Side-chain changes in a minibinder against a TACK-group zinc-binding protein

The target, a zinc-binding protein from the TACK group or possibly one domain of it: MKVKPKIGVVSCSGECCSLGTVSRVATRMVLEDLAFGETVTICLPLFLAGDSGERMFAEKFPTVAVDGCHKLCAKKAIEKYSGETAASVDVEELLDSWGEKPPASRRELNINDQAQSYRVAREIAREIEAVKEALDG

The starting design, an 82-residue minibinder: QSAEELVREARRILDDSEEAAPYRDSVLDFLRDALAQIRKYEREDRRRRRSGSSSSSLAARRARALHRLIAYFVRRLRREFA

Folding the sequences together gives this model.
Amino acid sequence: MKVKPKIGVVSCSGECCSLGTVSRVATRMVLEDLAFGETVTICLPLFLAGDSGERMFAEKFPTVAVDGCHKLCAKKAIEKYSGETAASVDVEELLDSWGEKPPASRRELNINDQAQSYRVAREIAREIEAVKEALDG
Amino acid sequence: QSAEELVREARRILDDSEEAAPYRDSVLDFLRDALAQIRKYEREDRRRRRSGSSSSSLAARRARALHRLIAYFVRRLRREFA
């Protein structure tokens, strides 16, 4: 009999573009609002510093990588040092498919940008549900 | 103030502001979806309490978190557009 693991959600840490900010804001909405109690996130500095426990993140938690852009840095980092991701969200691709522009500011999200970030969070939540269903199956 | 009252207030603010017009549909879609999630979690919480659960469920906590998110957005709308 197995206890189902929490789902890992790891966002882009990029501060150079607004898409990274959307990924982080959306991920926080998932962690705190939409999937509270079922999700956990990584300490990325500890992970990069080589902490053996944190390097096991994707082995312990089926992990959704949430990247701001097509470079997929969060996905690649997790897969390089920890393990295969269970799902990958590309915010740039989502916004493109919706015909929406990224926020104008790298850090200051206006009210429309926050609504956009919530839509991204809902897509992350859908991926989490798909991962959970795969674990049941 | 209920989440329904907050969303109605947000609609009034957005409808009454020319500056907010470009954002109206996207913000209202967000708030309506968040309200729908609150209602879903409240139904889950009621079902669990009927089955004998004695403490706050995760569903109740999520509904309260989403309520606070809606309240935050309405507070921003008041400050920026009302």

The site had two parts. One comprised target residues M29 to A35, in a helix, and the loop that follows, F36 to E38. The other was a helical stretch of the target from I111 to R122, with the loop residue E100 nearby. The binder met them with its second and third helices. Helix 2 ran mainly along target I111 to R122, while helix 3 reached from target F36 across to I111. All structures and outcomes described here come from computer models, and none has been checked in the laboratory.

Each variant was made from the baseline, meaning the best design up to that point, and was compared with it.

Variant 1. Q37D/R62Y was expected to be a weaker binder, and the baseline stayed. In helix 2, Q37 had rested against target R122. In helix 3, R62 had contacted target A35, F36 and E38, with a hydrogen bond to the F36 backbone and a salt bridge to E38. The variant could not be placed reliably, so its new contacts were unknown. Tyrosine lacks the charge for that salt bridge, a plausible cost, although the shorter aspartate may also have contributed.

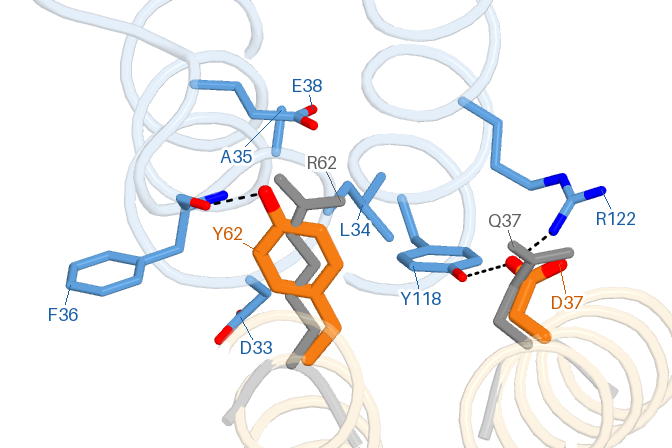
R62Y and Q37D near target F36, E38 and R122, with old side chains in gray, new ones in orange and target residues in blue. Only one of the repeated predictions is pictured each time, with dashes for its possible hydrogen bonds; the text goes by what most predictions agree on, which may be fewer bonds.

Variant 2. L58M/R76V left predicted binding about the same and was not kept. Both positions lie in helix 3. L58 had touched target F36 and G37, whereas methionine touched only F36. R76 had hydrogen-bonded to the backbone of target L109, and valine lay against target I111 instead. Binder L66 also gained contact with target L34. The arginine's hydrogen bond seemed dispensable, though gains and losses may have cancelled.

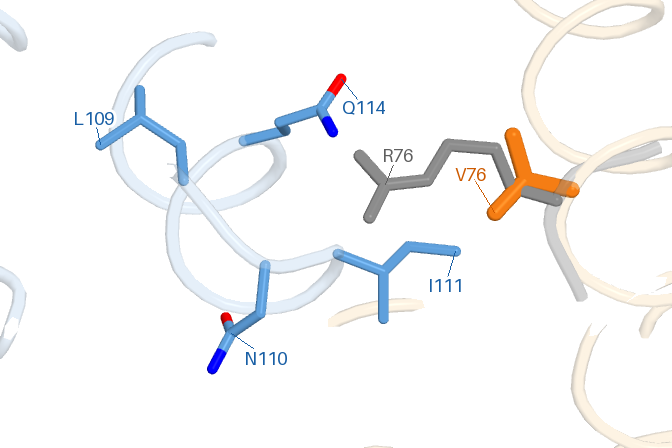
R76V beside target L109, I111 and Q114.

Variant 3. R62I/F73W was expected to bind far more weakly and was dropped. Isoleucine could supply neither the salt bridge nor the side-chain hydrogen bond that R62 made at the target loop. Further along helix 3, F73 had sat against target I111 and Q114, where tryptophan would need more room. No dependable model of the complex emerged, and either mutation could have been responsible.

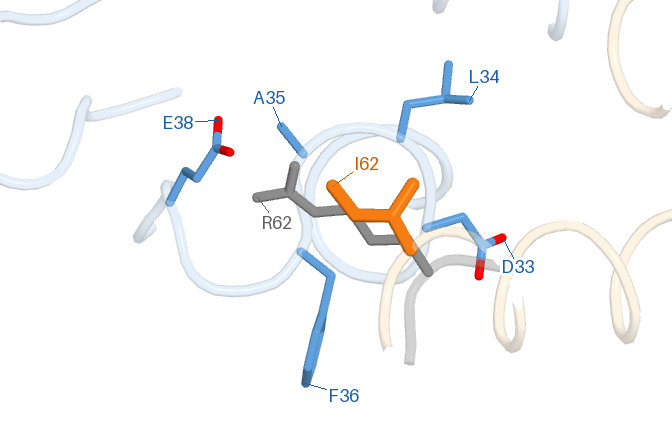
R62I with target D33 to F36 and E38.

Variant 4. With V27Y/D33E, a much weaker binder was predicted, so the baseline was unchanged. In helix 2, V27 had touched target I111, while binder D33 had hydrogen-bonded to target Y118 and formed a salt bridge with target R122. The variant's position on the target was uncertain. Glutamate keeps the charge but reaches further, which might upset that geometry, and tyrosine is much bulkier than valine. The two effects could not be separated.

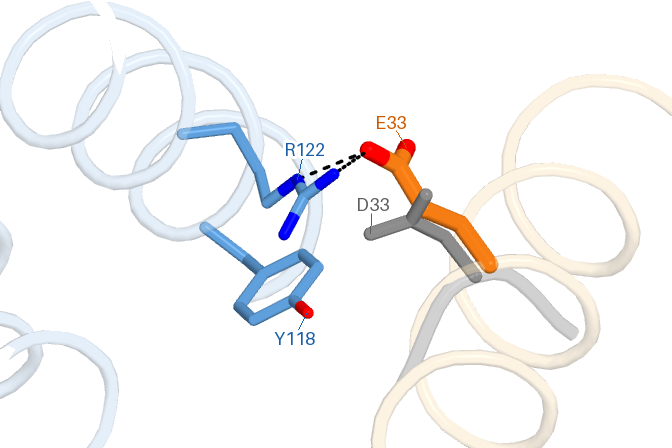
Binder D33E next to target Y118 and R122.

Variant 5. S26M/L66E lowered the expected affinity and was set aside. S26, in helix 2, had hydrogen-bonded to target N112, and L66, in helix 3, had leaned on target D33. Again the binding arrangement was unresolved. Glutamate at 66 would bring a negative charge close to the target's aspartate, making repulsion a reasonable guess, although the methionine was never tried alone.

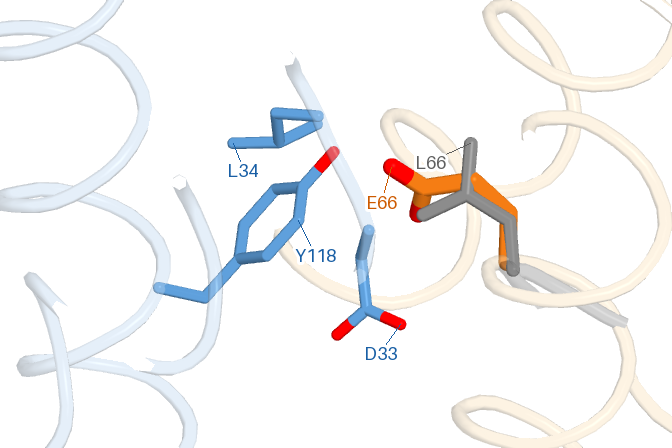
L66E, overlaid on the earlier design's pose, near target D33, L34 and Y118.

Variant 6. Y23I/A65G was expected to be a stronger binder and became the baseline. At position 23 in helix 2, isoleucine kept the tyrosine's contacts with target I111 and N112. In helix 3, A65 had pressed against target D33, which glycine only grazed. Meanwhile binder L66 gained contact with target L34, and binder E80 with target I111. Smaller side chains may have let the helices settle more closely, but neither mutation could be credited individually.

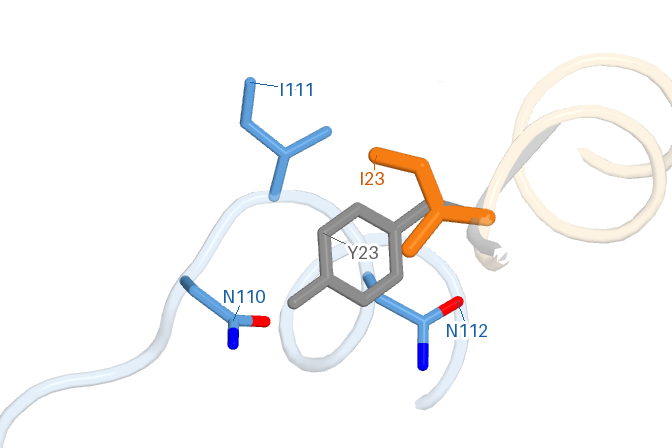
Y23I beside target N110, I111 and N112.

Variant 7. S26L/R76E raised the predicted affinity further, and both mutations were carried forward. Position 26 exchanged serine's hydrogen bond to target N112 for leucine's packing against target A115 and Q116. R76, which in this baseline lay against target I111, became a glutamate that scarcely reached it. Binder E80 also lost touch with target I111, while binder R61 gained a salt bridge and a backbone hydrogen bond with target E32. The added nonpolar contact at 26 was an appealing explanation, but the pair was not tested separately.

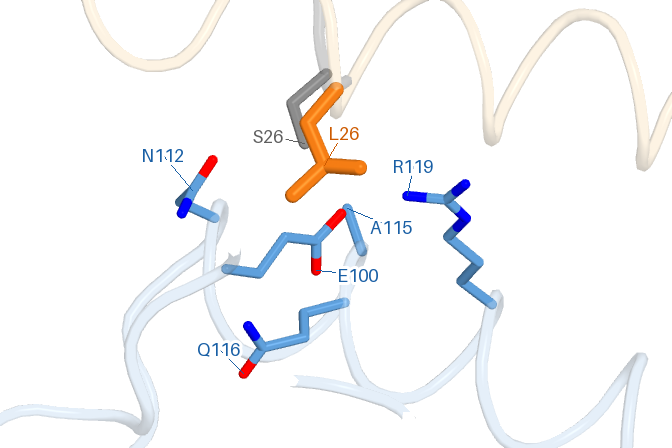
S26L among target E100, N112, A115, Q116 and R119.

Variant 8. E42R gave what was expected to be a stronger binder, and it replaced the baseline. Neither side chain at this helix 2 position made a lasting contact with the target, so the contacts did not explain the gain. Reversing the charge might have suited the acidic target surface around E32, D33 and E38 from a distance, or altered interactions within the binder.

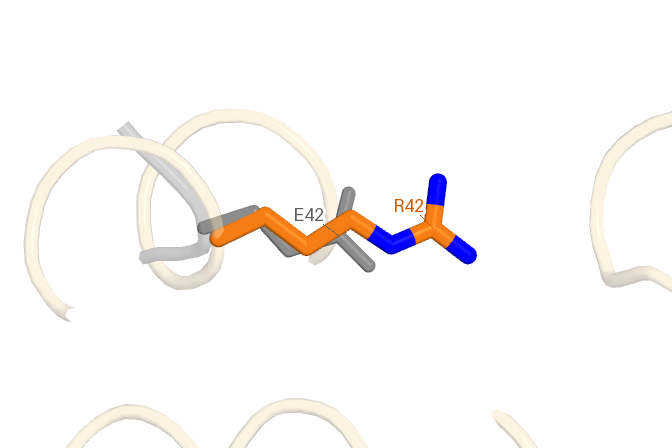
E42R, with no target residue near enough to be drawn.

Variant 9. For Y41R/R48W, stronger binding was predicted, and the pair was kept. Both lie in helix 2. Arginine at 41 preserved the tyrosine's hydrogen bond to the backbone of target L34, while position 48 had no consistent target contact before or after. Elsewhere, binder L58 picked up contact with target G37, and binder R62 with target L34. A snugger fit around the target loop may have helped, though which mutation produced it was unclear.

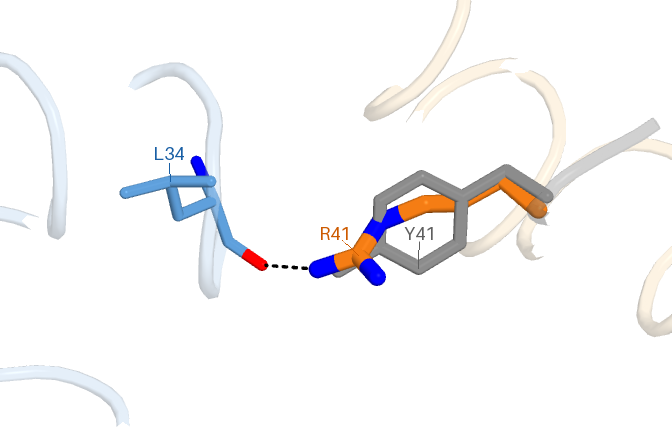
Y41R beside target L34.

Variant 10. L58D was expected to be a far weaker binder and was discarded. Leucine had covered target F36 and G37, but aspartate hardly touched either, and binder L69 lost its contact with target M29. This single mutation suggested that the exposed phenylalanine needs a nonpolar partner of some length. A short, charged side chain offers little such surface, whereas methionine had been tolerated in variant 2.

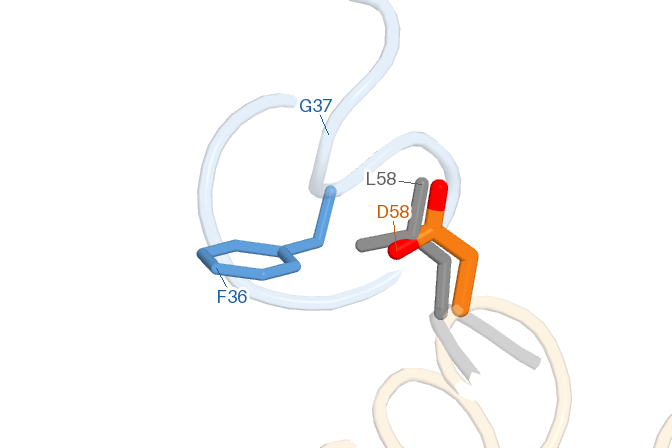
L58D next to target F36 and G37.

Variant 11. Predicted binding fell steeply with L58K/R62F, which was not adopted. L58 had lain on target F36 and G37. R62 had stretched along target D33 to F36, bonding to the F36 backbone and pairing with target E38. The variant found no convincing placement. Every replacement of R62 had now accompanied a predicted loss, but always with a second mutation, here one that put a charge on a nonpolar contact.

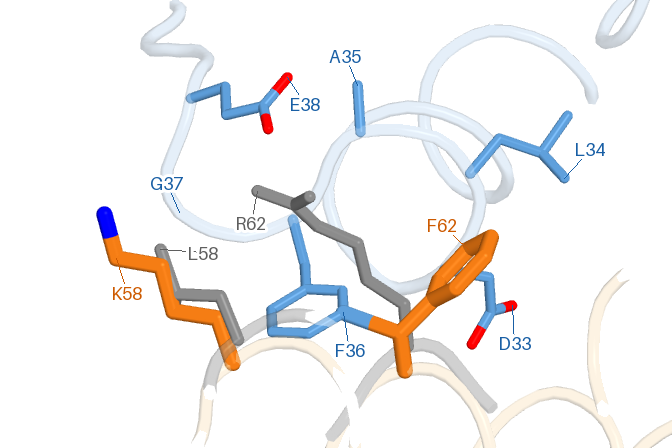
R62F and L58K along target D33 to E38.

Variant 12. L26E was also expected to bind much more weakly, leaving the baseline in place. Leucine had nestled against target A115 and Q116, whereas glutamate put its negative charge close to target E100. Binder L69 again lost contact with target M29. Like-charge repulsion, together with the loss of a nonpolar side chain, probably accounted for the drop.

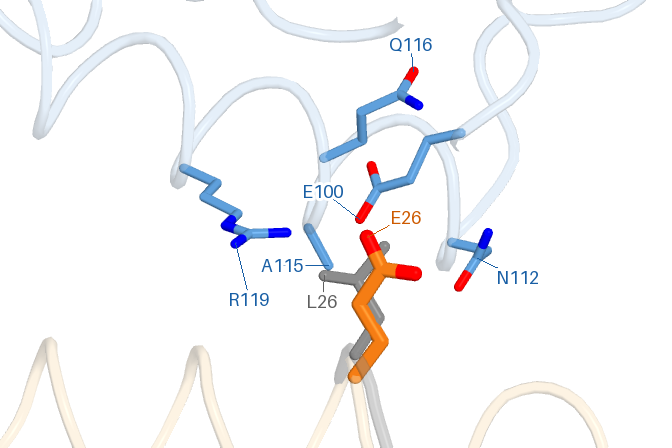
L26E among target E100, A115, Q116 and R119.

Variant 13. F30A was expected to be a stronger binder and became the baseline. In the middle of helix 2, alanine still touched target A115 and Y118, as phenylalanine had. The backbone of binder A34 gained a hydrogen bond with target Y118, while binder Y72 lost one to target Q114. The ring had perhaps been crowding the interface, so that removing it let the helix approach the target's tyrosine more closely.

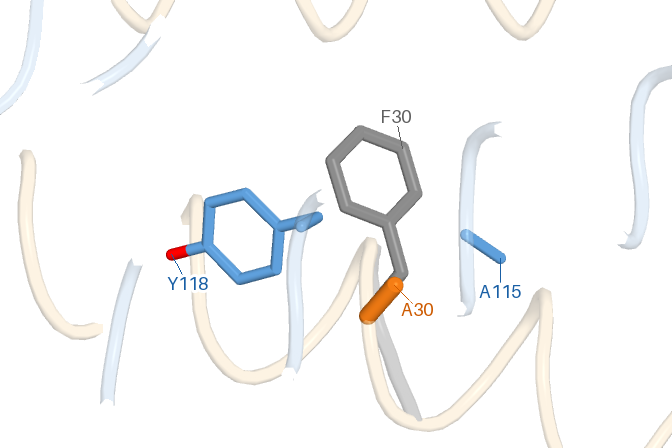
F30A facing target A115 and Y118.

Variant 14. R61H/L69F came out as a weaker binder in the predictions and was not kept. In helix 3, histidine at 61 retained the contact with target F36 but lost the arginine's hydrogen bond to the backbone of target E32. Phenylalanine at 69 touched target M29 and Y118, just as leucine had, but binder Y72 came away from target Q114. The larger ring may have nudged the helix outward, although this pair alone could not show which mutation mattered.

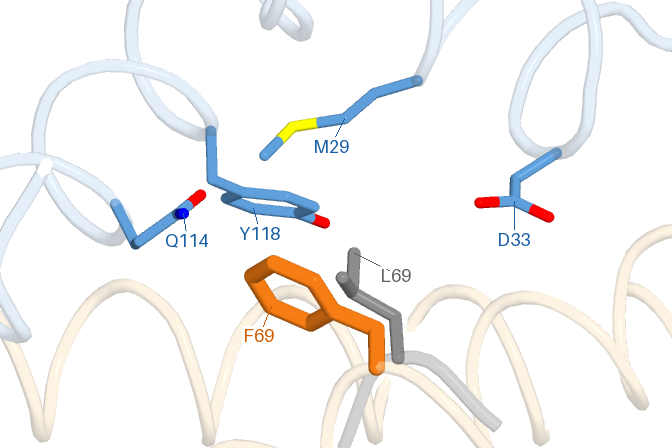
L69F among target M29, D33, Q114 and Y118.

Variant 15. R41F/R61H made little difference to the expected affinity, so the baseline stood. Phenylalanine at 41 gave up the hydrogen bond to the backbone of target L34 and only brushed that residue. Histidine at 61 again stayed on target F36 without bonding to target E32. Neither hydrogen bond appeared essential.

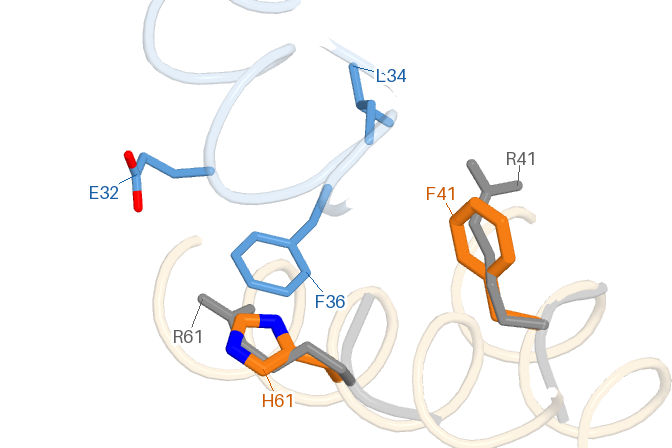
R61H and R41F near target E32, L34 and F36.

Variant 16. R61H/A82Q was expected to bind about as well as the baseline and was not taken forward. H61 once more kept the contact with target F36 and lost the bond to target E32. Position 82, at the binder's C-terminus, made no stable target contact as either residue. Since R61H appeared in both of these neutral pairs, L69F was the likelier cause of the decline in variant 14.

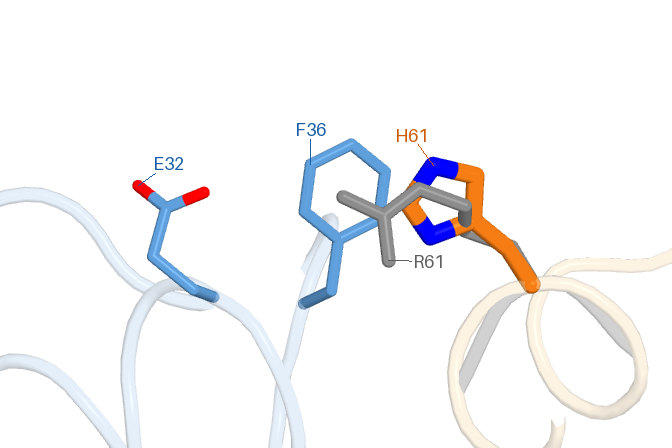
R61H beside target E32 and F36.

The best design overall was variant 13, carrying Y23I/S26L/F30A/Y41R/E42R/R48W/A65G/R76E. It was expected to be a far stronger binder than the starting design, and its interface was modelled with confidence.

Its sequence: QSAEELVREARRILDDSEEAAPIRDLVLDALRDALAQIRKRRREDRRWRRSGSSSSSLAARRARGLHRLIAYFVRELRREFA

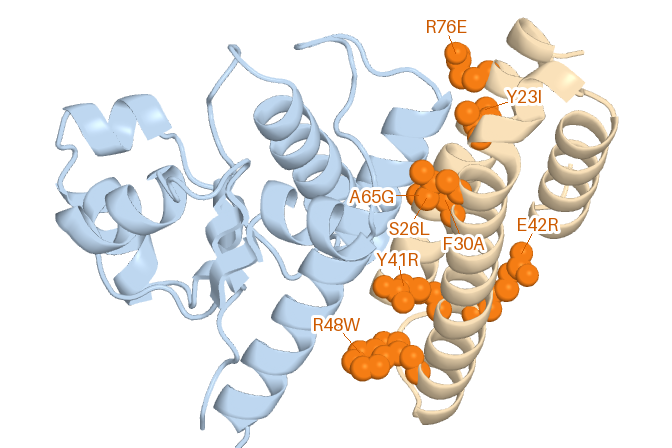
The final complex, with the target in pale blue, the binder in pale orange and side chains that differ from the start as orange spheres.

On helix 2, the predictions favored compact nonpolar side chains facing the target: isoleucine at 23 against target N112, leucine at 26 against target A115 and Q116, and alanine at 30 against target A115 and Y118. They also supported keeping binder D33 paired with target Y118 and R122, although that residue was never changed alone.

On helix 3, they favored leucine or methionine at 58 over target F36, and arginine at 62 to engage the loop backbone and target E38. The best design also kept L66 against target D33 and L34, L69 against target M29 and Y118, and F73 and L77 against target I111. Positions 41, 61 and 76 seemed more permissive, and arginine was preferred to glutamate at 42 despite making no steady contact.

The clearest things to avoid, according to the predictions, were acidic side chains at binder positions 26 and 58. With less certainty, because the evidence came from paired mutations, they also argued against an acid at 66, replacing R62, lengthening binder D33, and adding bulk at 27, 69 or 73.